# Tuning a minibinder against a Halothiobacillus DUF2288 protein

The target is a DUF2288 domain-containing protein from Halothiobacillus.

Target sequence: MNLPMNPENEPRDTVSTSIACEEPLDRWALFFGQTAPIGWAQIEPFFARGQVIHVGSSLDLVEVAVAVAEDDKSRVADWMASGDFVLLPTDIARHWSSDAADLWGVVVTPWVLIQDRSSNDAPVE

Starting binder: SGFIPAMILLQQAIQQGASPEEVRRGLRELIERYEREIIDDPAVKSYLEMMKRKVEEYIRRAEAAQ

Folding the sequences together gives this model.
Amino acid sequence: MNLPMNPENEPRDTVSTSIACEEPLDRWALFFGQTAPIGWAQIEPFFARGQVIHVGSSLDLVEVAVAVAEDDKSRVADWMASGDFVLLPTDIARHWSSDAADLWGVVVTPWVLIQDRSSNDAPVE
Amino acid sequence: SGFIPAMILLQQAIQQGASPEEVRRGLRELIERYEREIIDDPAVKSYLEMMKRKVEEYIRRAEAAQ
């Protein structure tokens, strides 16, 4: 019953993710679990078939994957108009093939969604 | 194939300088899918109207350059 107050060194990254209510766990969780770092060698075959989507760095890649899978035409149209959702342009592909970029990917068949997170030390909003 | 793939392919055709015939066909396919799926969504309708104008300008410039 002597429980002294110990100073706790909490990690700086104790930010709790907000609990998502009423989402279909299977789809969001599926894409969240599939989202991973990926290299150009793995992307190139899909790029050659015209299946790679460049996702803008300000978007949530998992949220985009869910929207595509749910056929959310409204959100995709808005993102395409703002330039945040486009088939991967050749000049960007060439850049990724030659530079060490921090690329993250998720598959929403037949598309491979790729986001460059090279500035992920300080996320830009 | 669906409406989202049709939007992506039309955007690509324009970006890559595809022929007026290819771009016109892409727009026609997009319009036909819009009408068939009965998409009554303001954002999608706005995007489609924007794309109609872009394609008209694209074709006009390409044909004037001949």
């Amino acid at each position: 019953m002597n429980l002294p107050m110990n100073p706790e060194n909490e990690p700086r990254d104790t930010v709790s993710t907000s609990i998502a209510c009423e989402e279909p766990l299977d789809r969001w969780a599926l894409f969240f679990g599939q989202t991973a770092p990926i290299g150009w060698a793995q992307i190139e075959p899909f790029f050659a078939r015209g299946q790679v989507i460049h996702v803008g760095s300000s978007l949530d890649l998992v949220e985009v994957a869910v929207a595509v899978a749910e056929d959310d035409k409204s959100r995709v149209a808005d993102w395409m108009a703002s330039g945040d959702f486009v088939l991967l342009p050749t000049d960007i592909a060439r850049h990724w093939s030659s530079d060490a970029a921090d690329l993250w990917g998720v598959v929403v068949t037949p598309w491979v969604l790729i986001q460059d997170r090279s500035s992920n030390d300080a996320p830009v909003e | 194939s669906g409406f989202i793939p049709a939007m992506i392919l039309l955007q690509q055709a324009i970006q890559q300088g595809a022929s007026p015939e290819e771009v016109r066909r892409g727009l026609r396919e997009l319009i036909e899918r819009y009408e068939r799926e009965i998409i009554d969504d303001p954002a999608v309708k706005s995007y489609l109207e924007m794309m109609k104008r872009k394609v008209e300008e694209y074709i006009r410039r390409a044909e004037a350059a001949q």

All structures here are modeled, and every effect on binding is a computed estimate that no experiment has checked.

## 1. E37M/D41G

The E37M/D41G mutant scores far below the starting binder, with no reliable bound structure. The binder's Glu37, in helix 2, only grazes target Lys73, but its loop residue Asp41 hydrogen-bonds to target Ser74. Glycine has no side chain to make that bond and may also loosen the loop.

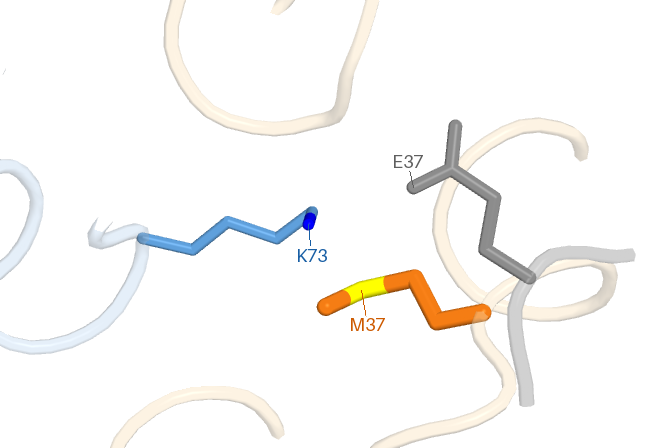
E37M overlaid on the parent's pose near target Lys73, with old side chains gray, new ones orange and target residues blue. The close-ups each come from a single predicted structure, whose polar contacts are dashed; some don't hold up in repeat predictions, and the text doesn't count them.

## 2. Q11Y/I39T

Q11Y/I39T is predicted to diminish binding sharply. In the parent sequence, Gln11 on helix 1 rests against target Met80 and Val86, while loop residue Ile39 makes no lasting target contact. A rigid tyrosine ring may fit poorly where glutamine can bend, though the mutant's placement is too uncertain to tell.

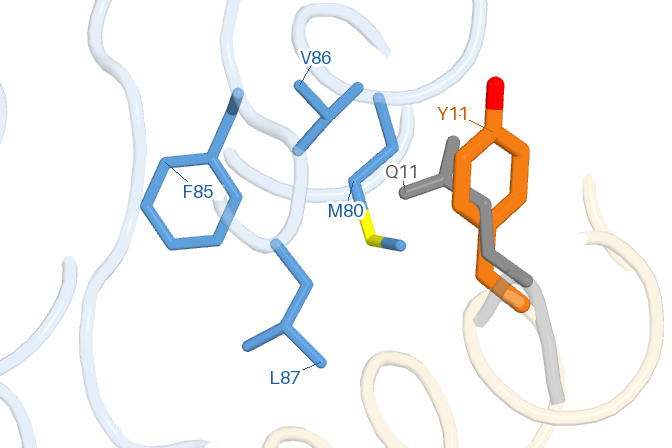
Q11Y beside target Met80, Phe85, Val86 and Leu87.

## 3. I4L/D41S

With I4L/D41S, the design scores well below its parent and has no dependable pose. The binder's Ile4 lies against target Asp71, Lys73 and Val76, and leucine offers the same greasy bulk with different branching. Serine can hydrogen-bond, but may be too short to replace Asp41 opposite target Ser74.

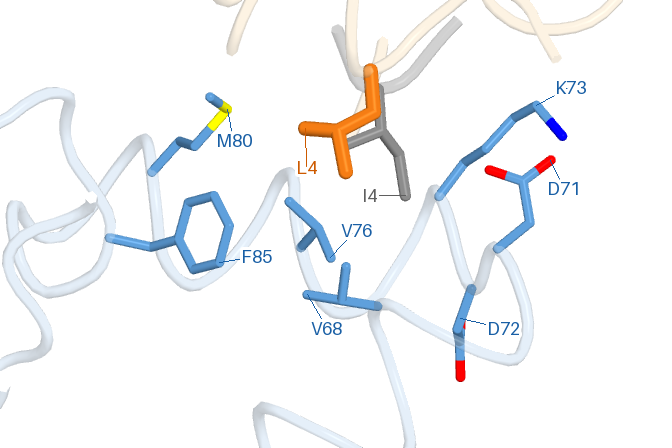
I4L among target Val68, Asp71, Lys73 and Val76.

## 4. P5D/L9E/R28E

P5D/L9E/R28E is predicted to boost binding, and this mutant becomes the parent sequence. On helix 1, Pro5 only leaned on target Trp111, whereas Asp5 hydrogen-bonds to it; a carboxylate is a natural partner for the indole NH. Glu9 lies against the same tryptophan, where Leu9 had no regular contact. Position 28, in helix 2, stays off the interface.

Farther along, binder Gln12 gains a hydrogen bond to the backbone of target Gly50, and Gln15 meets Leu87 and bonds to the Leu88 backbone. Binder Met7 gives up its contact with Ala77, and Gln11 those with Met80 and Val86. The added polar bonds plausibly outweigh the lost packing, but the three swaps share the credit.

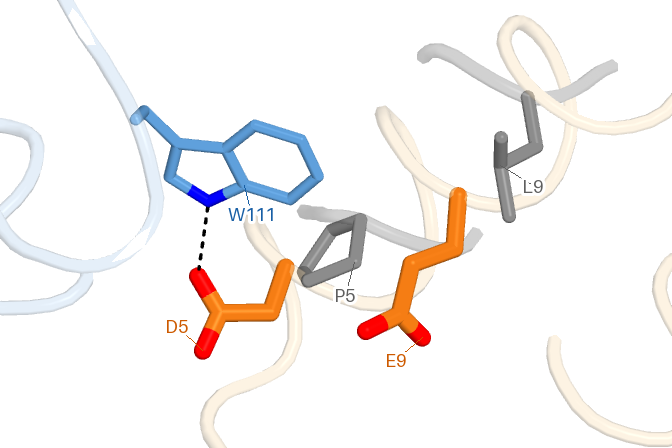
P5D and L9E next to target Trp111.

## 5. F3M/Q15H

Predicted binding drops steeply with F3M/Q15H. The binder's Met3 still touches target Lys73 but lacks the backbone hydrogen bond Phe3 makes to Asp71. His15 merely brushes the Leu87–Thr90 stretch, where Gln15 bonds to the Leu88 backbone. Helix 1 seems to lose an anchor at each end, although its Met7 regains target Ala77.

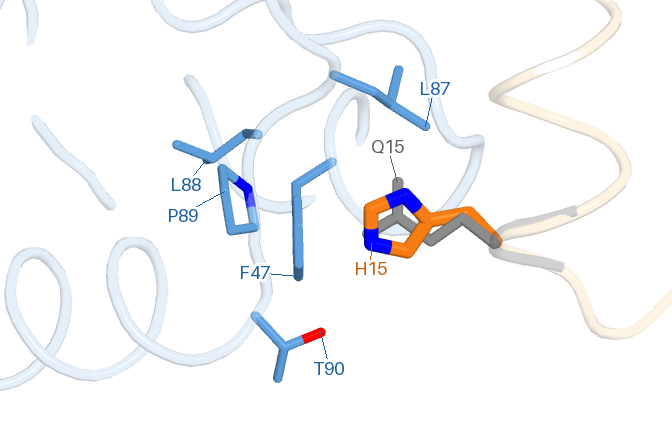
Q15H near target Leu87, Leu88, Pro89 and Thr90.

## 6. F3M/E9D/A43L

F3M/E9D/A43L scores far below the parent sequence, and the binder finds no convincing position. Phe3 is again removed from beside target Lys73, and aspartate shortens Glu9's reach toward Trp111. On helix 3, little Ala43 sits against target Ser74, where leucine may be too bulky.

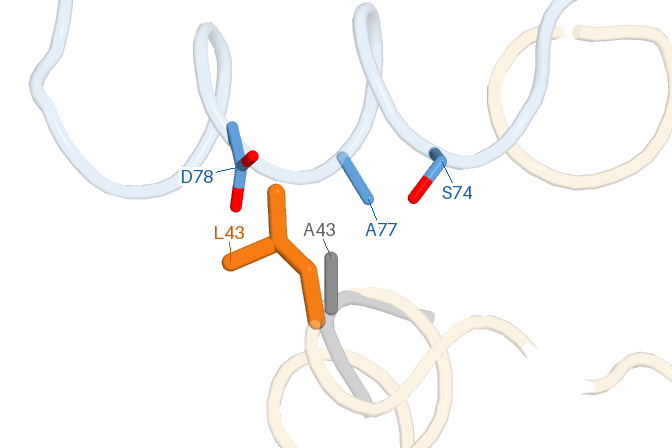
A43L overlaid on the parent's pose by target Ser74, Ala77 and Asp78.

## 7. Q15V/A43W

A large predicted loss of binding follows Q15V/A43W. Valine's side chain cannot reproduce the hydrogen bond from binder Gln15 to the target's Leu88 backbone, and tryptophan needs much more room than Ala43 beside target Ser74. Either could be responsible, and there is no trustworthy pose to settle it.

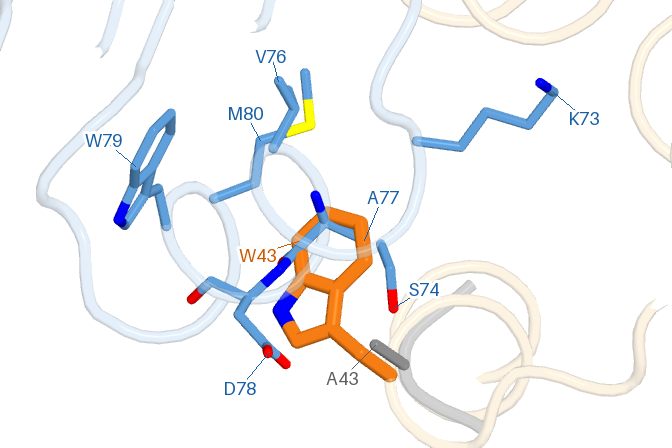
A43W overlaid on the parent's pose along the target's Lys73–Met80 stretch.

## 8. D5T/Q11Y/I38G

The D5T/Q11Y/I38G mutant lands far below the parent sequence. Thr5 touches target Trp111 without Asp5's hydrogen bond. Tyr11 rests on target Met80, giving up the bond Gln11 makes to the Leu87 backbone in the current parent. Loop position 38 has no regular target contact either way. Binder Met7 and Ile8 pick up Ala77 and Leu87, respectively, but this packing apparently cannot repay the lost bonds.

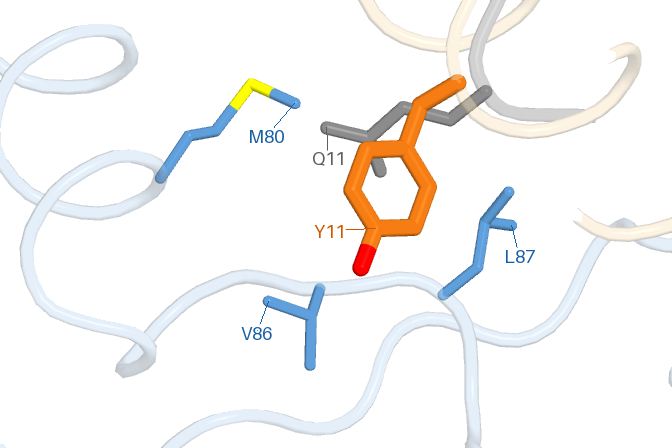
Q11Y with target Met80, Val86 and Leu87.

## 9. M7Y/D41E

M7Y/D41E is expected to diminish binding greatly, and the model cannot place it with confidence. The binder's flexible Met7 fits against hydrophobic Val76 and Met80 on the target, a spot that may not suit a stiff ring. Glutamate keeps Asp41's charge, but its extra length could misalign the bond to target Ser74.

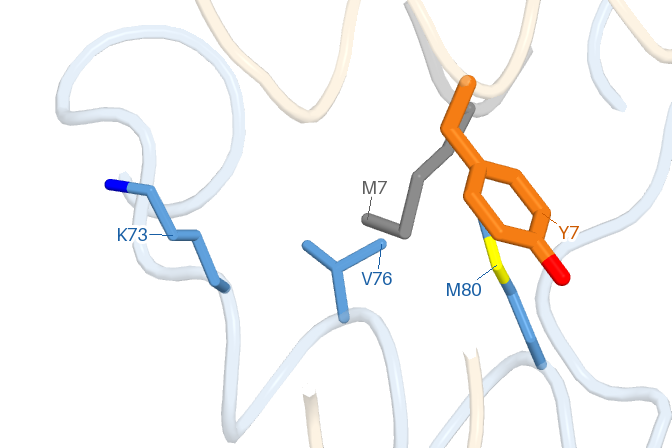
M7Y facing target Lys73, Val76 and Met80.

## 10. E9Y/Q12N

E9Y/Q12N scores far below its parent. Tyr9 contacts target Trp111, as Glu9 does. Asn12, one carbon shorter than Gln12, touches target Leu87 instead of bonding to the backbone of Arg49 and Gly50. Binder Gln11 and Gln15 lose their bonds to the target backbone too. Met7 and Ile8 gain hydrophobic contacts, so the broken polar network is the likelier problem.

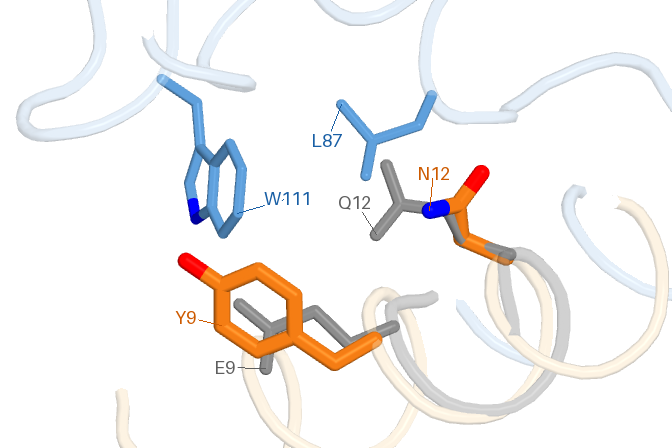
Q12N and E9Y near target Leu87 and Trp111, with the old binder overlaid on the new pose.

## 11. I4T/D5E/Q11H

Binding is predicted to fall heavily with I4T/D5E/Q11H, which yields no reliable complex. Threonine is smaller and more polar than binder Ile4, which now nestles among target Val68, Asp71, Asp72, Lys73 and Val76. The other swaps alter the reach of Asp5 and Gln11, possibly upsetting their hydrogen bonds to target Trp111 and Leu87.

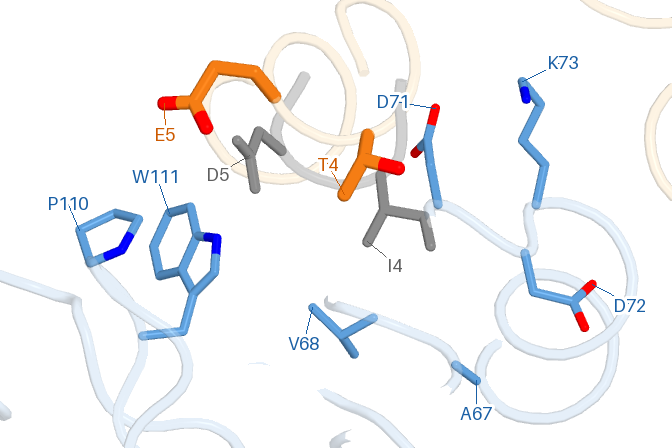
I4T and D5E overlaid on the parent's pose near target Val68, Asp71, Lys73 and Trp111.

## 12. F3R/Q16Y

F3R/Q16Y also scores far below the parent sequence, without a credible pose. Arginine replaces the binder's Phe3 ring with a positive charge that target Lys73 might repel. Gln16, on helix 1, only skims target Ala48, Arg49 and Gly50, so its contacts say little about tyrosine's effect.

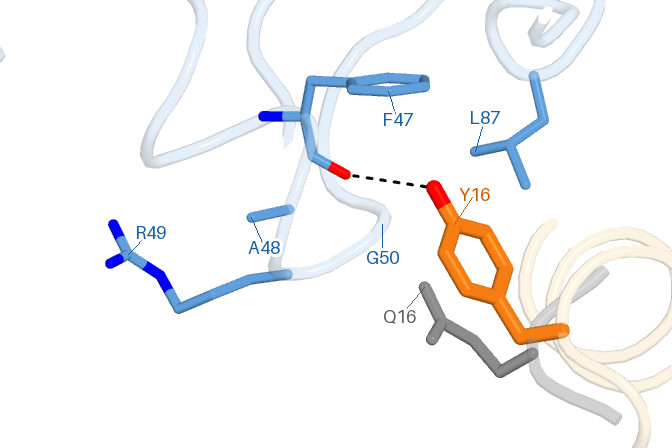
Q16Y near target Phe47, Ala48, Arg49 and Gly50.

## 13. D5R/I8L/Q11R

D5R/I8L/Q11R is predicted to diminish binding substantially. Leu8 keeps Ile8's target partners, Ile53, Phe85 and Trp111, and adds Met80, Val86 and Leu87. Arg11 bonds to the target backbone at Met80 instead of Leu87. However, Arg5 only leans on Trp111, and binder Gln12 and Gln15 lose their bonds to Gly50 and Leu88. Again, broader packing does not appear to compensate.

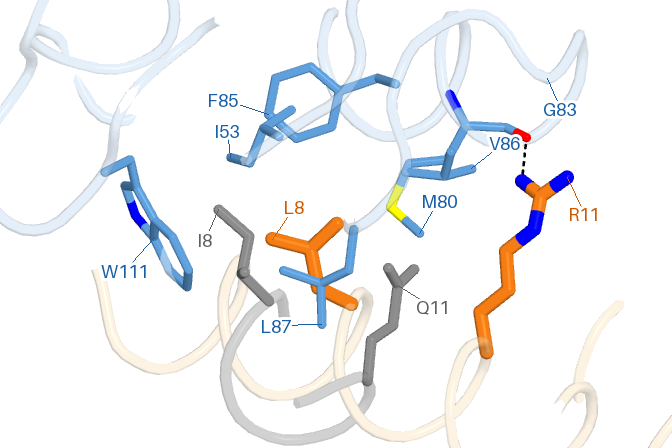
I8L and Q11R among target Ile53, Met80, Phe85, Leu87 and Trp111.

## 14. G2K/Q12G/D41H

The G2K/Q12G/D41H mutant scores well below the parent sequence. Where the binder's Gly2 hardly reaches target Asp71, Lys2 lies against it and bonds to the Val68 backbone. But Gly12 forfeits the bonds to target Arg49 and Gly50, and His41 touches Ser74 without bonding. Binder Gln15 also shifts its bond from Leu88 to Leu87. The losses could be masking a useful contact at position 2.

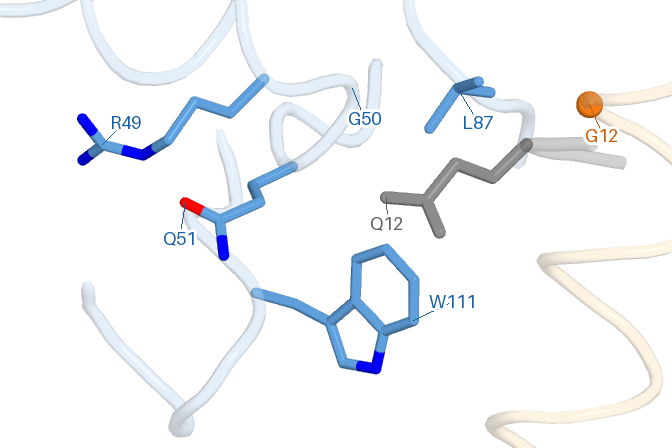
Q12G by target Arg49, Gly50 and Leu87.

## 15. G2S/A65S

G2S/A65S scores above the parent sequence and takes its place. Ser2, just ahead of helix 1, settles against target Asp71, which glycine only grazed. Ser65, at the end of helix 3, makes no lasting target contact, just like Ala65. The snugger fit at Asp71 is a plausible explanation, though neither swap is tested alone.

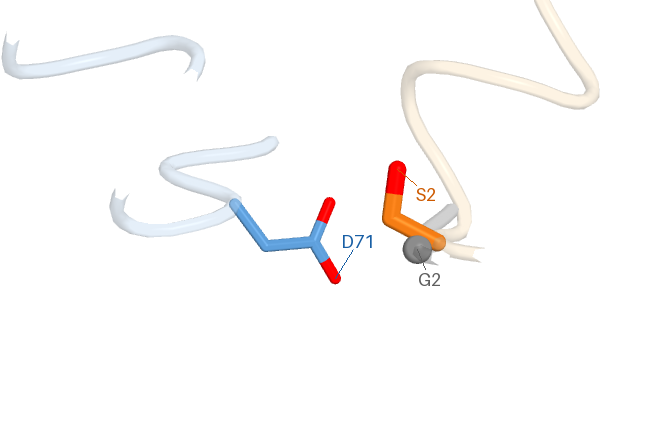
G2S next to target Asp71.

## 16. M7Y/E9K

M7Y/E9K is predicted to diminish binding markedly relative to the new parent, and its pose is unresolved. Tyrosine again replaces binder Met7 opposite target Val76 and Met80. Lysine reverses the charge of Glu9 beside target Trp111, which could be unfavorable, but the tyrosine alone might explain the result.

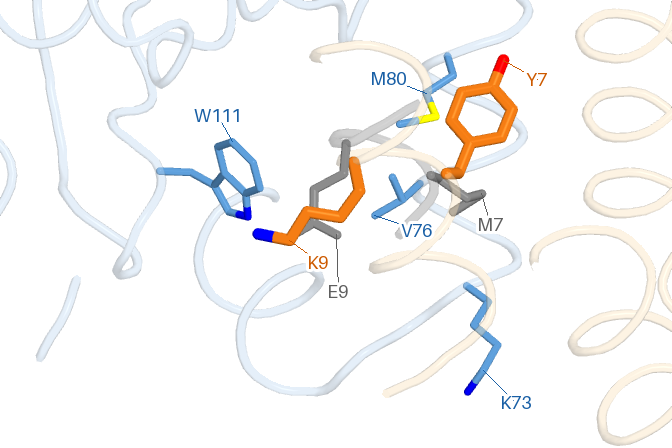
M7Y and E9K overlaid on the parent's pose near target Lys73, Val76, Met80 and Trp111.

## 17. I8L/D41Y/A43I

I8L/D41Y/A43I falls far below the parent sequence, with no dependable structure. Binder Ile8 occupies the hydrophobic patch of target Ile53, Phe85, Leu87 and Trp111. Leucine fitted there in mutant 13, so suspicion leans toward replacing Asp41 and Ala43 with bulky residues that may crowd target Ser74.

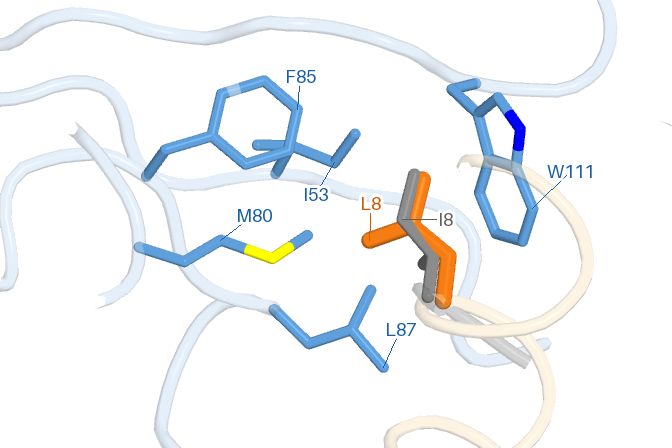
I8L among target Ile53, Met80, Phe85, Leu87 and Trp111.

## What the predictions favor

The best design is mutant 15, carrying G2S/P5D/L9E/R28E/A65S. It scores far above the starting binder and has a confidently modeled interface.

Final binder: SSFIDAMIELQQAIQQGASPEEVRRGLEELIERYEREIIDDPAVKSYLEMMKRKVEEYIRRAEASQ

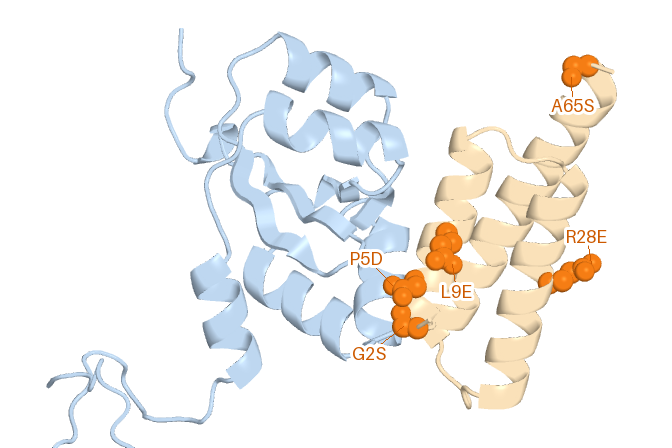
The final complex, with the target pale blue, the binder pale orange and side chains that differ from the start as orange spheres.

Because the swaps always come in groups, preferences at single positions are inferences. The predictions favor a hydrophobic core on binder helix 1: Ile4 against the target's Val68–Val76 region, flexible Met7 on Val76 and Met80, and Ile8 on Ile53, Phe85, Leu87 and Trp111.

Around that core, they favor polar side chains of the right length. Binder Asp5 bonds to target Trp111 with Glu9 alongside, while Gln12 and Gln15 reach the target backbone at Arg49/Gly50 and Leu88. Gln11 also looks worth keeping, although its bond to Leu87 is not a feature of the final model. At the N-terminus, Ser2 meets target Asp71 and Phe3 covers Lys73.

On the binder's loop and helix 3, the models favor Asp41 bonding to target Ser74 with a small Ala43 beside it. Ile38 and Val44 rest on target Lys73, and Tyr47 on Met80.

The changes to avoid are replacing Asp41, adding bulk at position 43, putting tyrosine at 7 or 11, and trading helix 1's hydrogen bonds for extra hydrophobic contact. Every mutant that does one of these is predicted to bind much more weakly than its parent.